Client: The target is a GFA family protein from Sphingomonadaceae: MAEGGCYCGSVRFEISGEPVNQSICHCRDCQKSSGAASVAWIMLGQDEFSITNGELKAVEGQGGAQRLFCANCGTGIAYKNANILPGMVDIQTATLDMPDAYIPEMNIQLAEQIGWEKTAHEIPGFDRFPPQE

The starting antibody Fv is: VH: QVQLVQSGAEVKKPGASVKVSCKASGYTFDFAVFHWVRQAPGQGLEWMGYIFITFRVTKYNEKFKGKATMTSDTSASTAYMELSSLRSDDTAVYYCARTEYDGGQLREYWGQGTTVTVSS VL: DIVMTQSPSTLSASVGDRVTITCKASQSVGKNLAWYQQKPGKAPKLLISDASTLASGVPSRFSGSGSGTEFTLTISSLQPDDFATYFCQQRKSVPYTFGQGTKLEIK

Backbone model:
Amino acid sequence: MAEGGCYCGSVRFEISGEPVNQSICHCRDCQKSSGAASVAWIMLGQDEFSITNGELKAVEGQGGAQRLFCANCGTGIAYKNANILPGMVDIQTATLDMPDAYIPEMNIQLAEQIGWEKTAHEIPGFDRFPPQE
Amino acid sequence: QVQLVQSGAEVKKPGASVKVSCKASGYTFDFAVFHWVRQAPGQGLEWMGYIFITFRVTKYNEKFKGKATMTSDTSASTAYMELSSLRSDDTAVYYCARTEYDGGQLREYWGQGTTVTVSS
Amino acid sequence: DIVMTQSPSTLSASVGDRVTITCKASQSVGKNLAWYQQKPGKAPKLLISDASTLASGVPSRFSGSGSGTEFTLTISSLQPDDFATYFCQQRKSVPYTFGQGTKLEIK
């Protein structure tokens, strides 16, 4: 049993079993829906994911997509699509309490990756805020 | 163009088994799912189950659990369904269908159907 | 299992007519409802997904509406090619059950 939740704490969830897929998606839909350059996902059977506190709100997308988020703080938590992912749910890895336990195994939809993300690791990095000078 | 080509018609005796194949040709997407649907003569459509070829995850309609076994060959983009202990009421056309999303539209492809006739 | 009930079972109509087929679910399926067309000896063809979304290549005279437990397929002006059997299917929960079908016949 691993646990997670939204930014504000209103929604809590737990997962069981092993994910059948662990990926980072770079598609425009994931970028727009999250406001992030990419999204890490773990894929589970829907019976392996349960809300333990609060409720998720859903937004309908094209092709049967449902994106589930906290209505109070906007944290995206889950993705369902009965047409192409029957019986499955994708959970945003970063919403888990221990996200490092779920290492991505692939990048998908790189055709839509934001160009500068390809070399983002080469931009100067700082462990905290950059020093003043 | 994606096409689903199923194996040919089969005539079987009660108690036998049959294995139907469904091969996708053309470009295929990694997250596509294959469904199996049957149609007895003069009857409606009945969903039997699905298989995710990439993940080898299957889900069966409980009615067919123990009767149908769904497998796949991921390198060949081929789904299989084996029916065991055939009875006369297993006589039907068996369809495979593949559902995928190409970023703009939901696409669904159906095989031509495989007629399985069970008679003594 | 969610039972899908279609009405009518048979519908007679003429070219140019507006026709309506209904589908009722025994419990809510939200918008997880598809409509199919099937002609004799052929595989089903997806017409509508997610209750109202037209599938690729399907003429705009087809439309779908509804949510929850009640759904409607409408053909605004019937064409000769539209004489077929129509099925609804729920995609909310396994098993993904079909309705019994509606046969649309030429009057």

Consultant: Every structure and outcome here is a prediction from a computed interface, with nothing measured.

Client: Numbering sequentially along the heavy (H:) and light (L:) chains, what does H:V33Y do?

Consultant: H:Val33 rests against target Pro86. Tyrosine here is predicted to destabilize the complex greatly. No reliable pose emerges, but the ring is probably too bulky for the space.

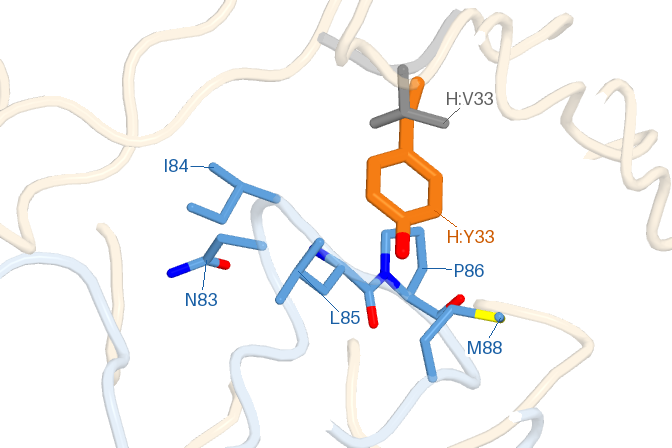
H:V33Y is laid onto the earlier pose near target Asn83, Ile84, Leu85, Pro86 and Met88, with the old side chain gray, the new one orange and target residues blue. The close-ups each come from a single predicted structure, whose polar contacts are dashed; some don't hold up in repeat predictions, and the text doesn't count them.

Client: And H:F55N?

Consultant: H:Phe55 covers target strand residues Val20, Asn21 and Met43. The prediction is a much less stable complex, with an uncertain pose. A small amide likely cannot replace a ring on this largely nonpolar patch.

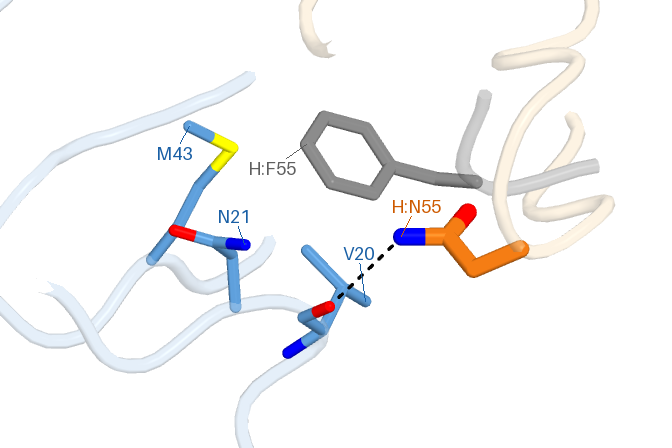
H:F55N is shown with target Val20, Asn21 and Met43.

Client: What about H:F31E?

Consultant: H:Phe31 leans on target Ile108. Glutamate is predicted to destabilize the complex severely. Its contacts cannot be assigned, though a charge presumably makes a poor partner for isoleucine.

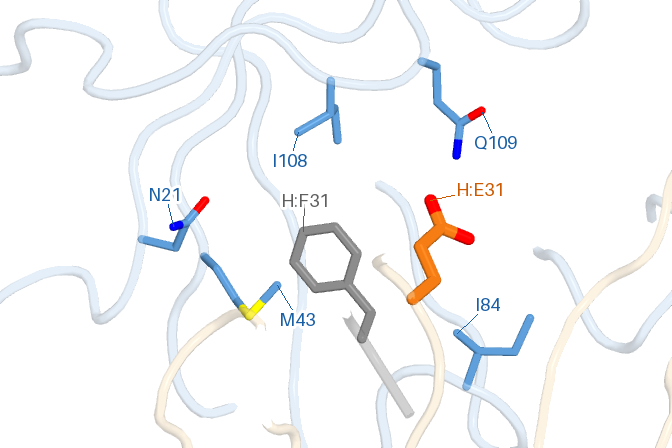
H:F31E appears near target Asn21, Met43, Ile84 and Ile108.

Client: How does H:E100Y fare?

Consultant: H:Glu100, in the third heavy-chain loop, only grazes target Ile84. The change is predicted to destabilize the complex. There is no dependable pose, and so faint an original contact does not explain the loss.

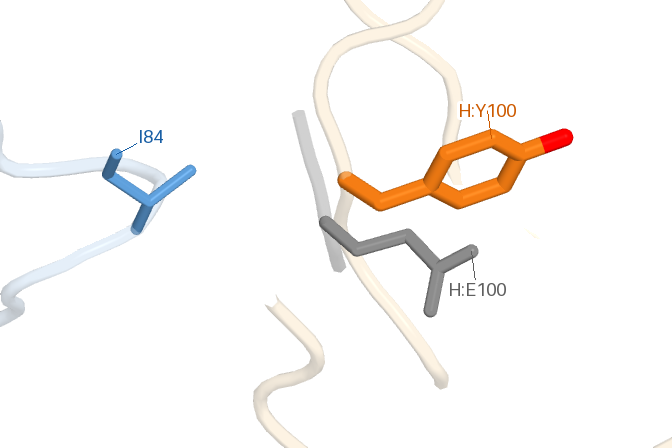
H:E100Y is drawn beside target Ile84.

Client: What of H:G104E+L:R91V?

Consultant: H:Gly104 brushes target Gln62, while L:Arg91 hydrogen-bonds to target Asn83. Together the changes are predicted to destabilize the complex, leaving the pose unresolved. Valine cannot make that side-chain bond and glutamate may restrict the loop, so either could be responsible.

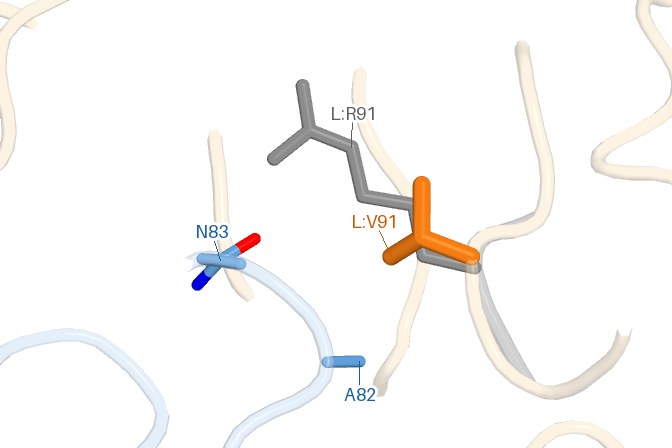
L:R91V is shown with target Ala82 and Asn83.

Client: And H:F31A?

Consultant: This removes the ring that meets target Ile108. Alanine is predicted to destabilize the complex, though less than glutamate. The pose is again unclear, but the two variants suggest that losing nonpolar contact is costly and adding charge costs more.

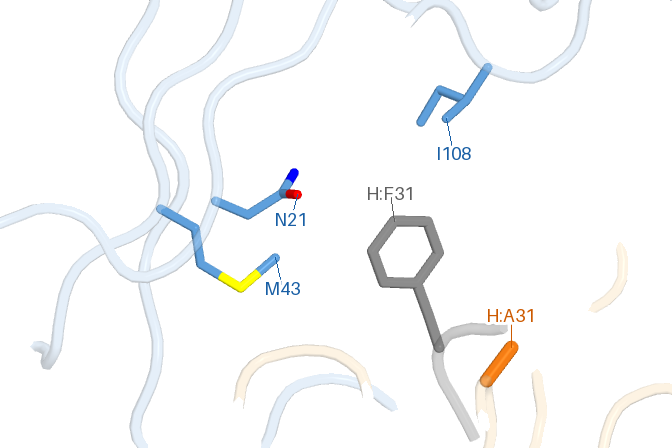
H:F31A is laid onto the earlier pose near target Asn21, Met43 and Ile108.

Client: What happens with H:Y50L+H:F55M?

Consultant: H:Tyr50 lies against target Pro86 and hydrogen-bonds to its backbone, and H:Phe55 covers the strand patch. The pair is predicted to destabilize the complex, and no trustworthy pose results. Leucine lacks the bonding hydroxyl and methionine the flat ring, but their effects cannot be separated.

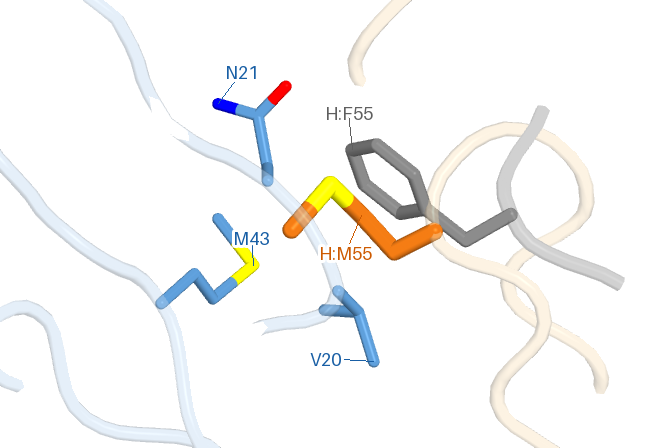
H:F55M is laid onto the earlier pose beside target Val20, Asn21 and Met43.

Client: How about L:K92D?

Consultant: L:Lys92, in the third light-chain loop, makes no lasting contact with the target. Aspartate is predicted to stabilize the complex, so this variant replaces the start as the best design so far. The new residue makes no lasting contact either. Contacts do not explain the gain, although reversing the charge might act indirectly.

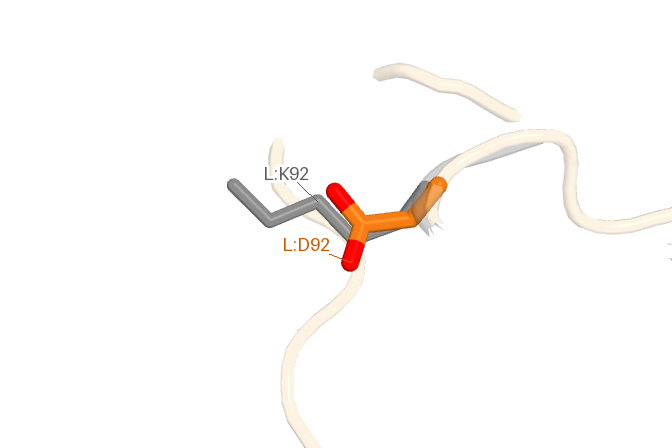
L:K92D is shown with no target residue close enough to draw.

Client: On that background, what does H:F52I+H:F55N do?

Consultant: In the starting design, H:Phe52 meets target Leu85, Pro86 and Met88, and H:Phe55 meets Val20, Asn21 and Met43. Replacing both is predicted to destabilize the complex sharply. H:Ile52 reaches only target Pro86 and Met88, and H:Asn55 only Val20. H:Val33 gains target Ile84, while L:Tyr96 loses Pro86. Reduced nonpolar coverage is the likely cause, consistent with H:F55N alone.

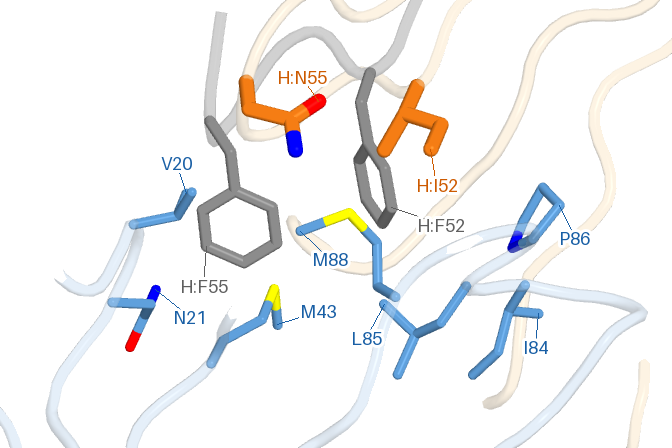
H:F52I+H:F55N is shown with target Val20, Asn21, Met43, Leu85, Pro86 and Met88.

Client: And H:Y101Q?

Consultant: H:Tyr101 lies along target Gln62, Gly63 and Ile84. Predicted stability is about the same, and the change is not kept. Glutamine hydrogen-bonds to the backbone of target Gln62, and H:Val57 picks up target Val20. These gains may offset the lost ring contacts.

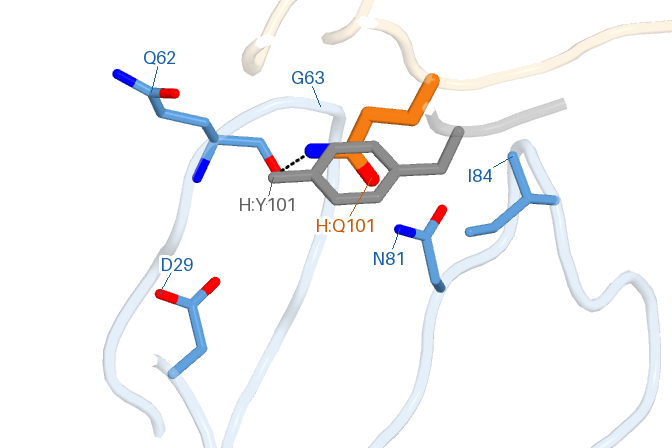
H:Y101Q appears with target Gln62, Gly63 and Ile84.

Client: What does L:Y96E do?

Consultant: L:Tyr96 sits against target Pro86. This change is predicted to stabilize the complex and joins L:K92D in the best design so far. Glutamate only skims target Ala82 and Pro86, but contacts shift elsewhere. H:Phe52 gains target Ile84, H:Val57 gains Val20 and L:Arg91 gains Ala82. Meanwhile H:Val33 loses target Pro86, H:Phe55 loses Val20, and L:Asp50 loses its hydrogen bond to the Gly64 backbone. Removing the ring may let the interface settle differently.

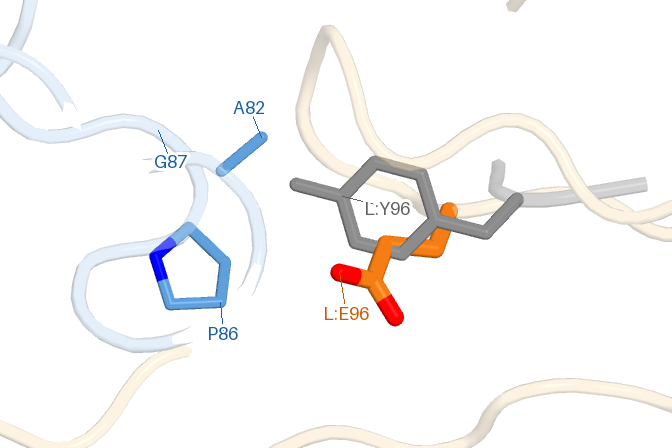
L:Y96E is drawn with target Ala82, Pro86 and Gly87.

Client: What about H:F52W?

Consultant: H:Phe52 now touches target Ile84 and Leu85. Tryptophan is predicted to destabilize the complex. It contacts target Met43 and Leu85, while H:Phe55 loses Met43. H:Val33 and H:Tyr50 gain target Leu85, and H:His35 gains Pro86. Despite those additions, the larger ring may crowd H:Phe55 out of its place.

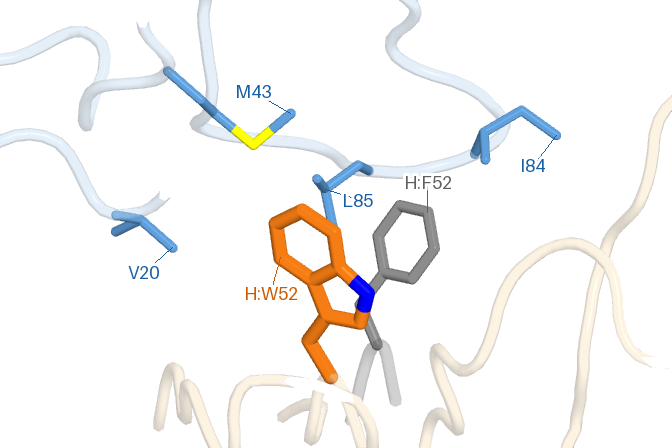
H:F52W is shown among target Val20, Met43, Ile84 and Leu85.

Client: How does H:Y101L+L:V94L compare?

Consultant: H:Tyr101 still meets target Gln62, Gly63 and Ile84, and L:Val94 touches target Pro86. The pair is predicted to stabilize the complex, and both changes are carried forward. H:Leu101 retains target Gly63 and Ile84, while L:Leu94 spans Pro86 and Gly87. Leucine may suffice at the first site and add reach at the second, but neither can be credited alone.

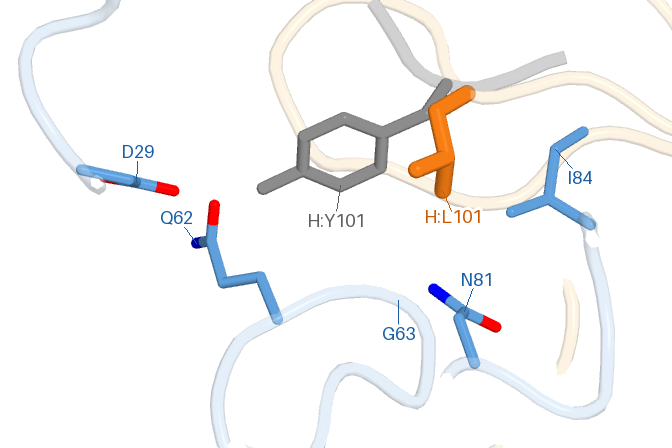
H:Y101L appears beside target Gln62, Gly63 and Ile84.

Client: And H:L106D?

Consultant: H:Leu106 presses against target Asn83. Relative to the best design so far, aspartate is predicted to destabilize the complex. It makes only glancing contact with target Gly63, Asn83 and Ile84, although H:Thr99 gains Ile84. It probably gives up a snug fit and partly buries an unpaired charge.

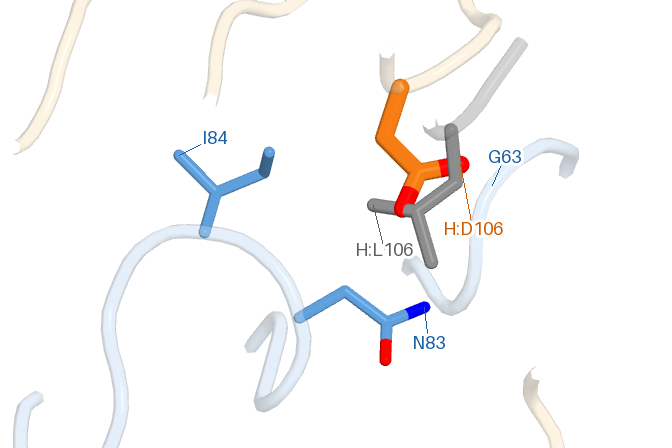
H:L106D is shown with target Gly63, Asn83 and Ile84.

Client: What happens with L:R91Y?

Consultant: L:Arg91 hydrogen-bonds to target Asn83. A large destabilization of the complex is predicted. Yet tyrosine also bonds to target Asn83 and lies against it and Ala82, while H:Tyr50 gains Leu85. The contacts do not account for the result; arginine's charge or flexibility may matter.

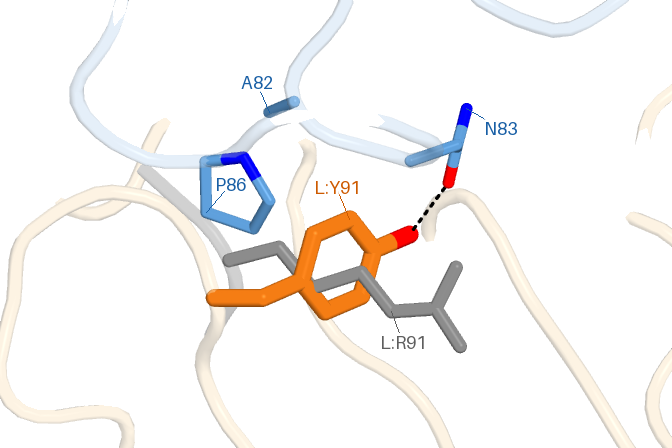
L:R91Y is drawn with target Ala82, Asn83 and Pro86.

Client: Which design is best overall?

Consultant: The one carrying H:Y101L+L:K92D+L:V94L+L:Y96E. It is predicted to form a far more stable complex than the start, with a confidently modelled interface.

Its sequence is: VH: QVQLVQSGAEVKKPGASVKVSCKASGYTFDFAVFHWVRQAPGQGLEWMGYIFITFRVTKYNEKFKGKATMTSDTSASTAYMELSSLRSDDTAVYYCARTELDGGQLREYWGQGTTVTVSS VL: DIVMTQSPSTLSASVGDRVTITCKASQSVGKNLAWYQQKPGKAPKLLISDASTLASGVPSRFSGSGSGTEFTLTISSLQPDDFATYFCQQRDSLPETFGQGTKLEIK

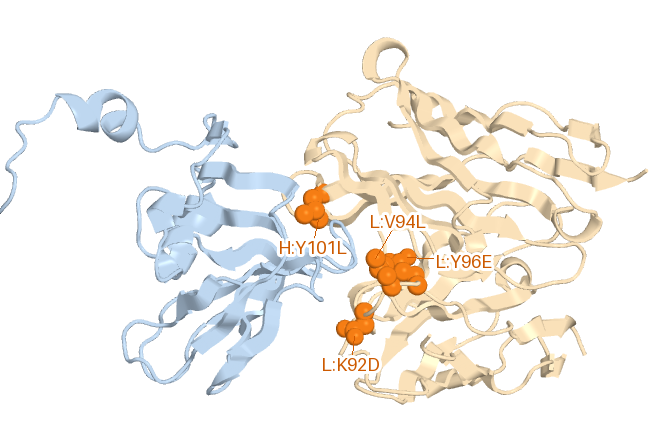
The whole final complex shows the target in pale blue, the binder in pale orange and the side chains that differ from the start as orange spheres.

Client: What does this target want from a binder?

Consultant: The predictions favor nonpolar coverage of the target loop from Ala82 to Gly87, secured by a few hydrogen bonds. H:Val33 and H:Leu101 meet target Ile84, H:Phe52 meets Leu85, and L:Leu94 covers Pro86 and Gly87. H:Tyr50 bonds to the target's Pro86 backbone. Target Asn83 takes hydrogen bonds from L:Asp50 and L:Arg91, with H:Leu106 alongside. On the target's strands, aromatic H:Phe55 covers Asn21 and Met43, and H:Val57 covers Val20.

They also favor acidic residues at L:92 and L:96, where direct contact is minimal, and need no ring at H:101. Phenylalanine at H:31 and glutamate at H:100 are preferred to the alternatives tried, although neither is a main contact in the final model. The predictions argue against larger rings at H:33 and H:52, polar or charged replacements at H:31, H:55 and H:106, and giving up arginine at L:91.